The target is the flagellar protein FlgN from Hyphomicrobiales.

Here is the target sequence: MNDEVKRISQAIKSRDEAEMLLRRIGDSMVKLVQIFEKETKLVEAGQISRAAQLTQEKTDLAAMYLREIELLKSNAGFIGQTVPVLVDELRRAHQTFREILSHNLRVVATAQSVAEGIMRGASEEAARKSSPQGYGSNGKVAAPARGGRPVMVSRAS

And here is the minibinder we start from: MDKKLSSKELEELFEKALKEFEEFEKKHPGDGSPDAPLKPNKMFTVVLEVLAELAEAAIEAAR

Every structure and binding effect that follows is computed rather than measured.

We begin with L to I at position 18, in the binder's first helix, where the leucine has no consistent contact with the target. The mutation is predicted to be neutral for binding. The isoleucine rests against target T59, while binder F14 picks up target A62 and binder P37 picks up target I48. Exchanging one greasy side chain for its isomer apparently adds too little to matter, so the starting design remains the running best.

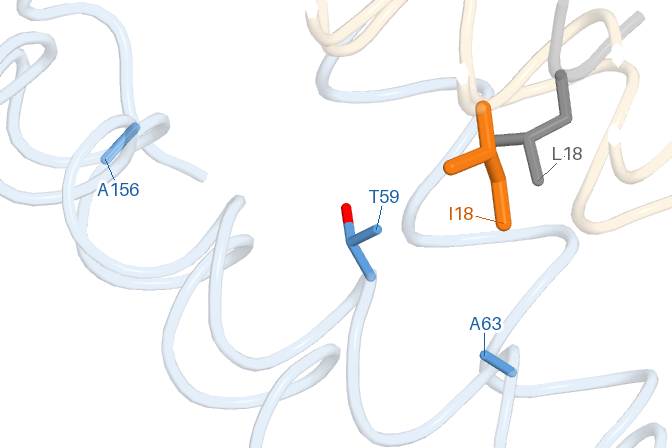
L to I at position 18, with the old side chain in gray, the new one in orange, and target T59, A63 and A156 in blue. The close-ups each come from a single predicted structure, whose polar contacts are dashed; the discussion ignores those that don't recur across predictions.

Next is P to A at position 29, a loop proline with no regular partner on the target. The computed verdict on this variant is that it is inconsequential. The alanine finds no partner either, which suggests that the interface does not rely on proline's stiffness here. We keep the proline.

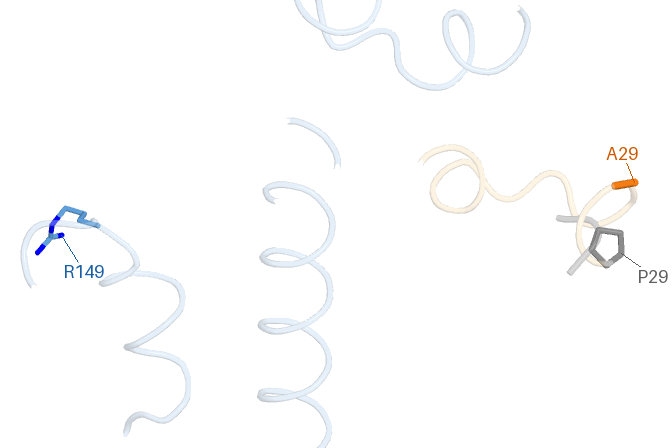
P to A at position 29, shown with target R149.

Back in the first helix, we take E to R at position 25, reversing the charge of a residue that has no lasting hold on the target. Carrying this mutation, the binder is expected to bind like the running best. The arginine lies against target Q56 and hydrogen bonds to it, but such a bond may do little more than replace one with water. The glutamate stays.

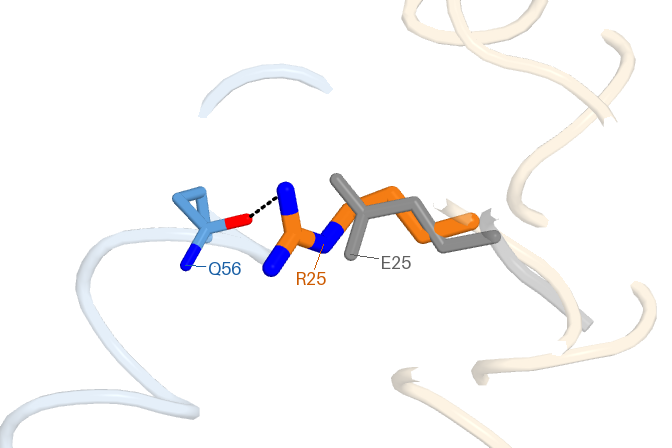
E to R at position 25 beside target Q56, with the old binder laid onto the new pose.

Now we move to the second helix, with D to E at position 35. The aspartate only grazes target E116 and M119. Relative to the running best, the mutation does not alter the modelled association. The glutamate still brushes M119, and binder L48 gains contact with target L105. A longer reach with the same charge seems to offer little here, and we leave it behind.

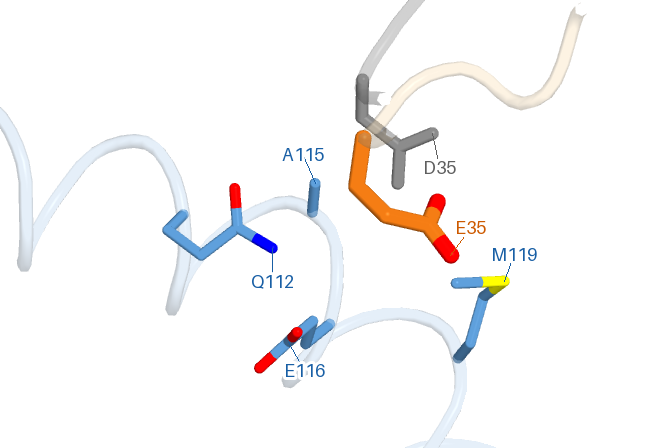
D to E at position 35, with target Q112, A115, E116 and M119.

At the far end of that helix comes A to S at position 62, where the alanine nestles against target A76 and V87. The mutation seems to diminish predicted affinity sharply. The variant cannot be placed on the target with confidence, so we have no new contacts to read. A plausible explanation is that this small nonpolar spot takes water away from the hydroxyl without offering it a partner. We keep the alanine.

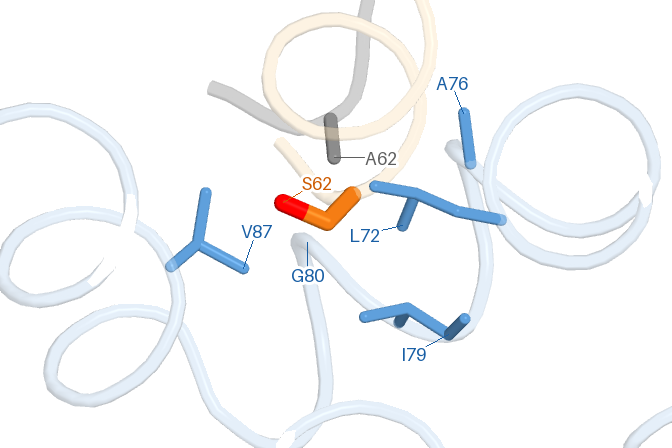
A to S at position 62, with the variant laid onto the earlier pose near target L72, A76, I79, G80 and V87.

The next step is P to W at position 40, early in the second helix, where the proline makes no sustained contact with the target. This mutation is predicted to help binding. The tryptophan lies against target T55 and K58, and binder V46 now meets target L105. The broad ring probably covers threonine's methyl group and lysine's hydrocarbon stem, though removing proline may also let the backbone settle differently. This becomes the running best.

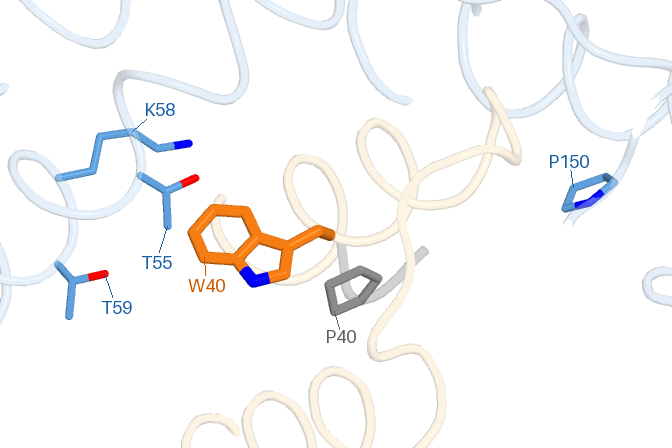
P to W at position 40, with target T55, K58, T59 and P150.

With the tryptophan in place, we try E to A at position 56. This second-helix glutamate leans on target H94 and forms a salt bridge with target R98. The prediction judges the variant inconsequential. The alanine hardly reaches either residue, and the bridge is gone. Perhaps the attraction only just repays the cost of pulling the charges from water, or alanine's liking for helices compensates. The running best keeps its glutamate.

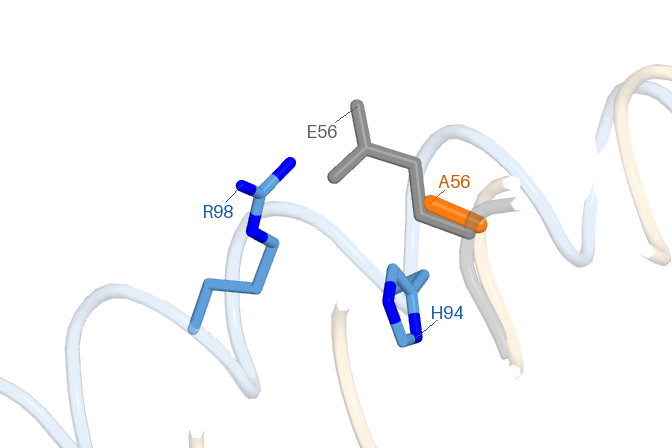
E to A at position 56, with target H94 and R98.

Now consider A to D at position 62, replacing the alanine that sits against target A76 and V87. Carrying the aspartate, the binder is predicted to bind far worse than the running best. It adopts a different pose, with the new residue against target G77. Burying a charge in the original nonpolar spot would likely be costly, which agrees with what we see for serine. We discard the mutation.

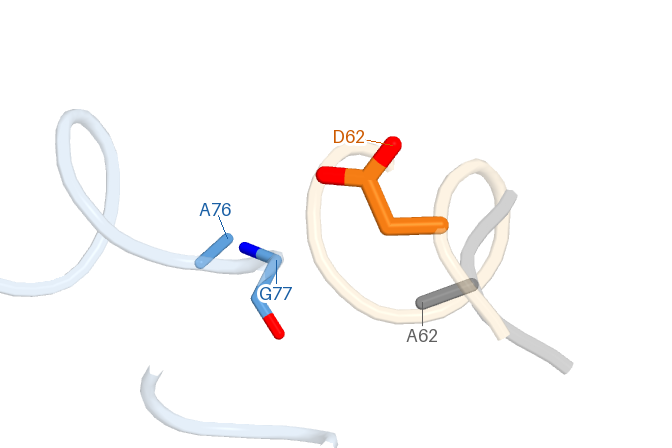
A to D at position 62 near target A76 and G77, with the old binder laid onto the new pose.

Next to the binder's tryptophan, we make N to S at position 41. The asparagine rests against target E39 and V108. Relative to the running best, the computed association is essentially unchanged. The serine hydrogen bonds to E39, and binder D35 settles against target M119. A smaller polar group seems to serve about as well beside this carboxylate, and the asparagine stays.

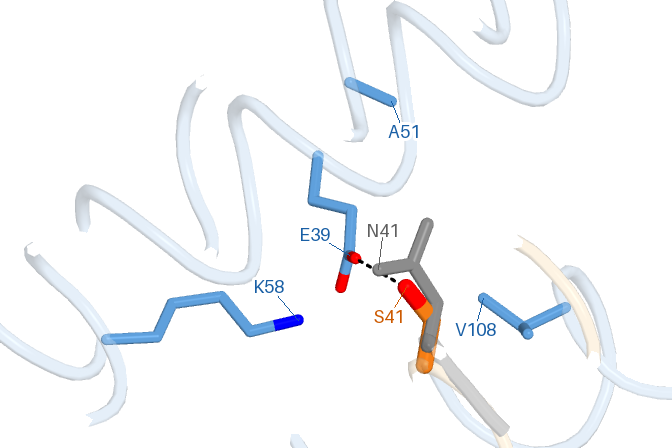
N to S at position 41, with target E39, A51, K58 and V108.

In the middle of the second helix, we try L to I at position 48, where the leucine fits against target F36, A62 and L101. The mutation seems to leave predicted affinity intact. The isoleucine holds on to target F36 and L101 but loses target A62, so covering the larger hydrophobic residues may be what counts. We continue with leucine.

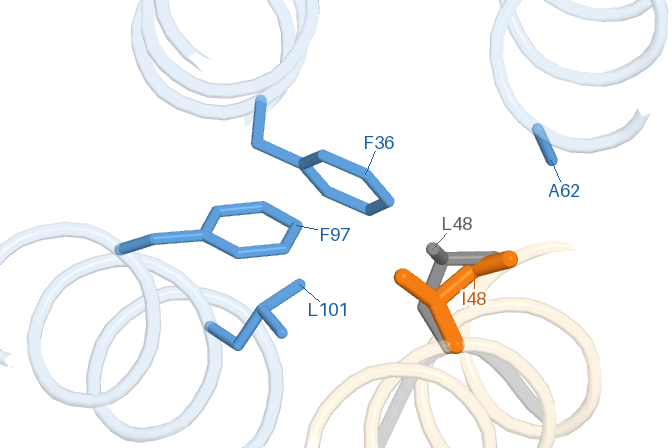
L to I at position 48, with target F36, A62, F97 and L101.

Then comes A to F at position 62, putting an aromatic ring where the binder's alanine meets target A76 and V87. The mutation is predicted to hurt binding badly. No reliable pose emerges, so contacts cannot tell us why. Phenylalanine is nonpolar but may simply be too large. Taken with serine and aspartate, it suggests a site that needs something both small and nonpolar, and the alanine remains.

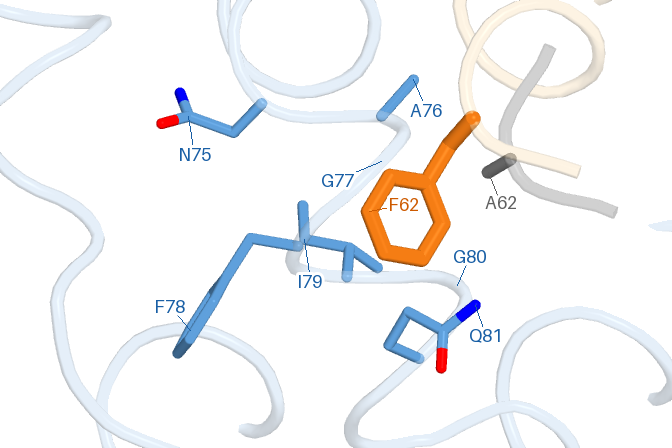
A to F at position 62, with the variant laid onto the earlier pose beside target residues N75 through Q81.

Our next step is V to I at position 46, a second-helix valine that touches target L105. The modelled verdict is that the variant makes no real difference. The isoleucine touches the same leucine, while a hydrogen bond from binder S7 to target K73 disappears. The extra carbon apparently finds nothing new to cover, so we keep valine.

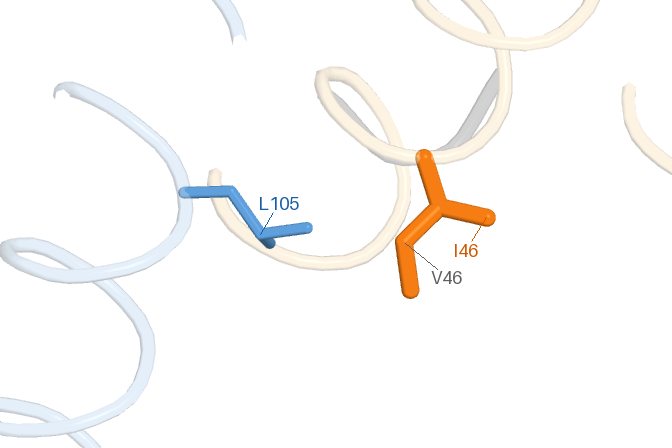
V to I at position 46, with target L105.

One turn earlier, we make K to R at position 42, where the lysine lies along target A109. With arginine, the binder is expected to bind much like the running best. The new side chain keeps that contact and adds a hydrogen bond to target Q112. Both residues are long and positively charged, which probably makes them interchangeable here. Lysine is carried forward.

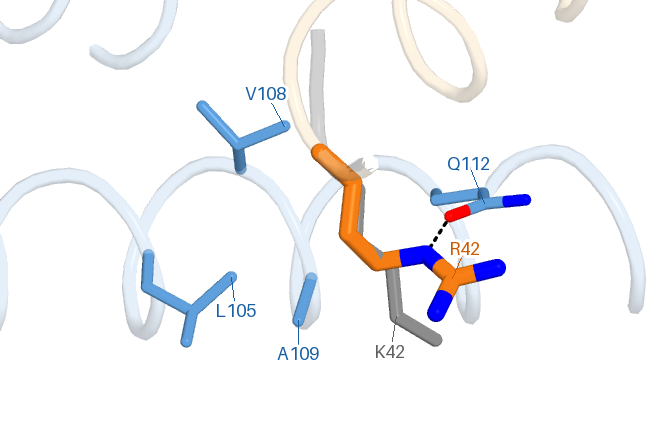
K to R at position 42, with target L105, V108, A109 and Q112.

Near the start of the second helix, we try P to L at position 37. The proline sits against target I48. Relative to the running best, the mutation strengthens the predicted association with the target. The leucine keeps target I48 and extends to target A52, so the likely gain is fuller coverage of a hydrophobic patch, perhaps helped by a less constrained backbone. The running best now carries both L37 and W40.

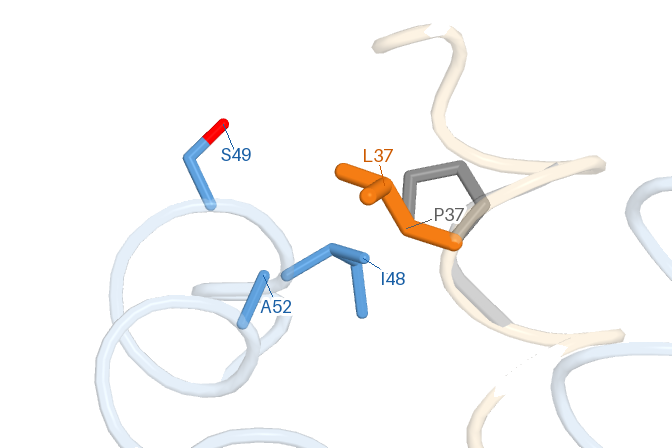
P to L at position 37, with target I48, S49 and A52.

On that design we make N to I at position 41. Here the asparagine touches target E39 and hydrogen bonds to target K58. The mutation seems to diminish computed affinity. The isoleucine contacts target E39, A51, A52 and V108, but its side chain cannot hydrogen bond. Elsewhere, binder W40 loses target T55, binder E11 trades its salt bridge with target K73 for contact with target L66, and binder F14 shifts from that leucine to target T59 and A63. Crowding charged groups with hydrocarbon may be what unsettles the interface. We keep asparagine.

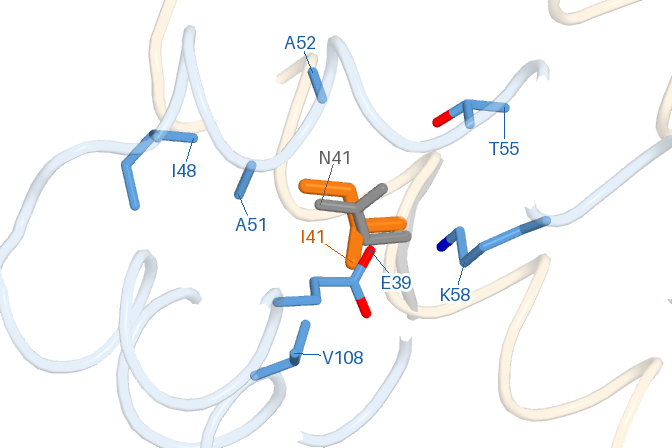
N to I at position 41, with target residues including E39, A51, A52, K58 and V108.

Next is E to W at position 49, midway along the second helix, where the glutamate rests on target L101. The mutation is neutral for binding in the prediction. The tryptophan only skims target L101 and S102. Binder E56 gains a hydrogen bond to target Q95, and binder D35 loses one to target Q112. A large ring presumably pays only where it can lie snugly against something, and we do not adopt this one.

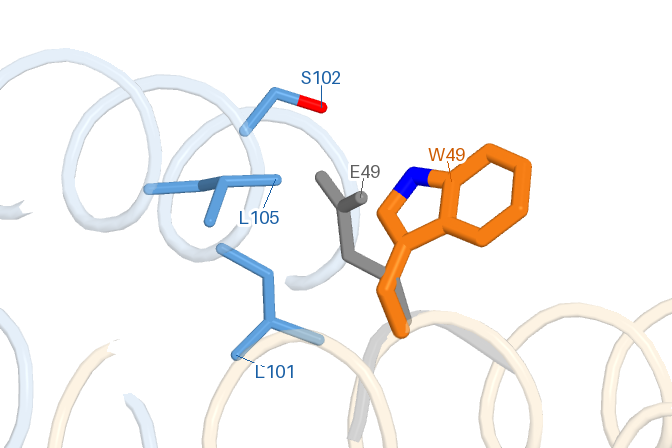
E to W at position 49, with target L101, S102 and L105.

Now take N to H at position 41, again replacing the asparagine that touches target E39 and bonds to target K58. The computed verdict is inconsequential. The histidine hydrogen bonds to both and lies against target E39 and A51, while binder D35 loses its bond to target Q112. With serine and histidine tolerated and isoleucine penalized, hydrogen bonding seems to matter more than size here. The running best is unchanged.

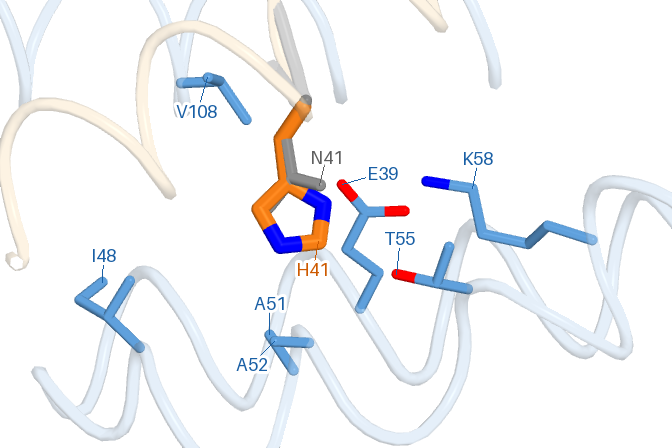
N to H at position 41, with target residues including E39, A51 and K58.

One residue along, we try K to D at position 42, replacing the lysine that lies on target A109. Carrying this mutation, the binder is modelled to bind far worse than the running best. The aspartate hydrogen bonds to target Q112 but gives up A109. Binder E11 loses its salt bridge to target K73, binder D35 its bond to Q112, and binder L38 its contact with target V43. New contacts from binder F14, F21 and N41 to target A63, T55 and V108, respectively, do not compensate. Since arginine is tolerated, the likely trouble is lost length, reversed charge or aspartate's poor fit in helices, and we cannot separate these. Lysine stays.

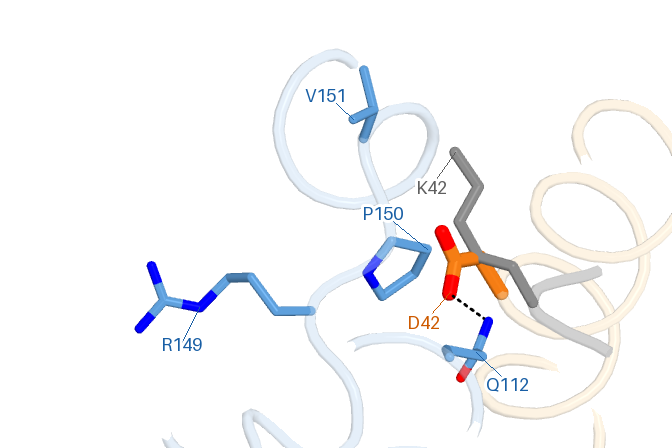
K to D at position 42 with target Q112, R149, P150 and V151, the old binder laid onto the new pose.

Toward the end of the second helix, we make I to L at position 59, where the isoleucine meets target L90, R91 and H94. Relative to the running best, the mutation strengthens the modelled association. The leucine keeps those partners and also reaches target L72 and V87. Binder A52 swaps a backbone hydrogen bond with target H94 for contact with target F97, binder A55 moves from target Y65 to H94, and binder E53 settles on target R98. Binder S7 loses its bond to target K73. Branching farther from the backbone probably lets leucine fill this largely hydrophobic pocket better, and we keep it.

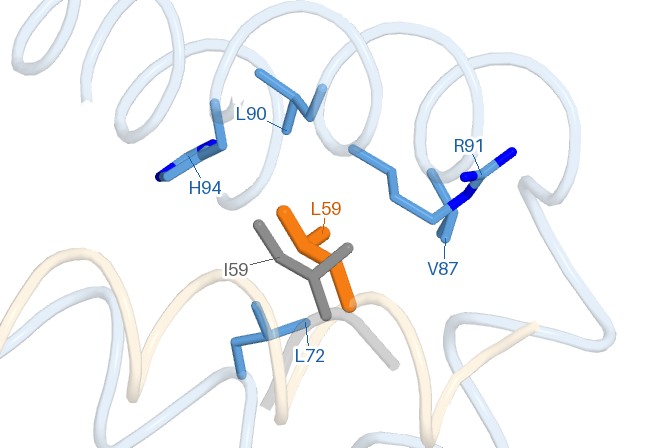
I to L at position 59, with target L72, V87, L90, R91 and H94.

The best design overall therefore combines P to L at position 37, P to W at position 40 and I to L at position 59. It is predicted to bind far better than the starting design, and its interface is modelled with confidence.

Here is its sequence: MDKKLSSKELEELFEKALKEFEEFEKKHPGDGSPDALLKWNKMFTVVLEVLAELAEAALEAAR

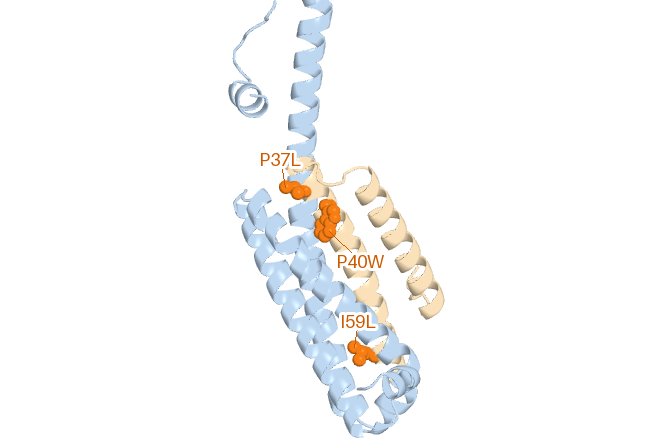
The whole final complex, with the target in pale blue, the binder in pale orange, and the side chains that differ from the start as orange spheres.

So what does this target want from a binder? The predictions favor a long helix with well-fitted nonpolar side chains near both ends. That means leucine at binder position 37 against target I48 and A52, tryptophan at 40 across target T55 and K58, and leucine at 59 reaching target L72 and V87. In between, binder position 48 takes leucine or isoleucine against target F36 and L101. Binder L38, F44, T45 and L51 also line the modelled interface, although no step tests them.

The predictions also favor a hydrogen-bonding side chain at binder position 41, beside target E39 and K58, a long positive one at 42, against target A109, and a small nonpolar alanine at 62, against target A76 and V87. They show little response to extra hydrogen bonds from binder positions 25 and 42, or to losing the salt bridge from 56. What they tell us to avoid in the binder is a purely greasy residue like isoleucine at 41, a short acid at 42, and added polarity, charge or bulk at 62.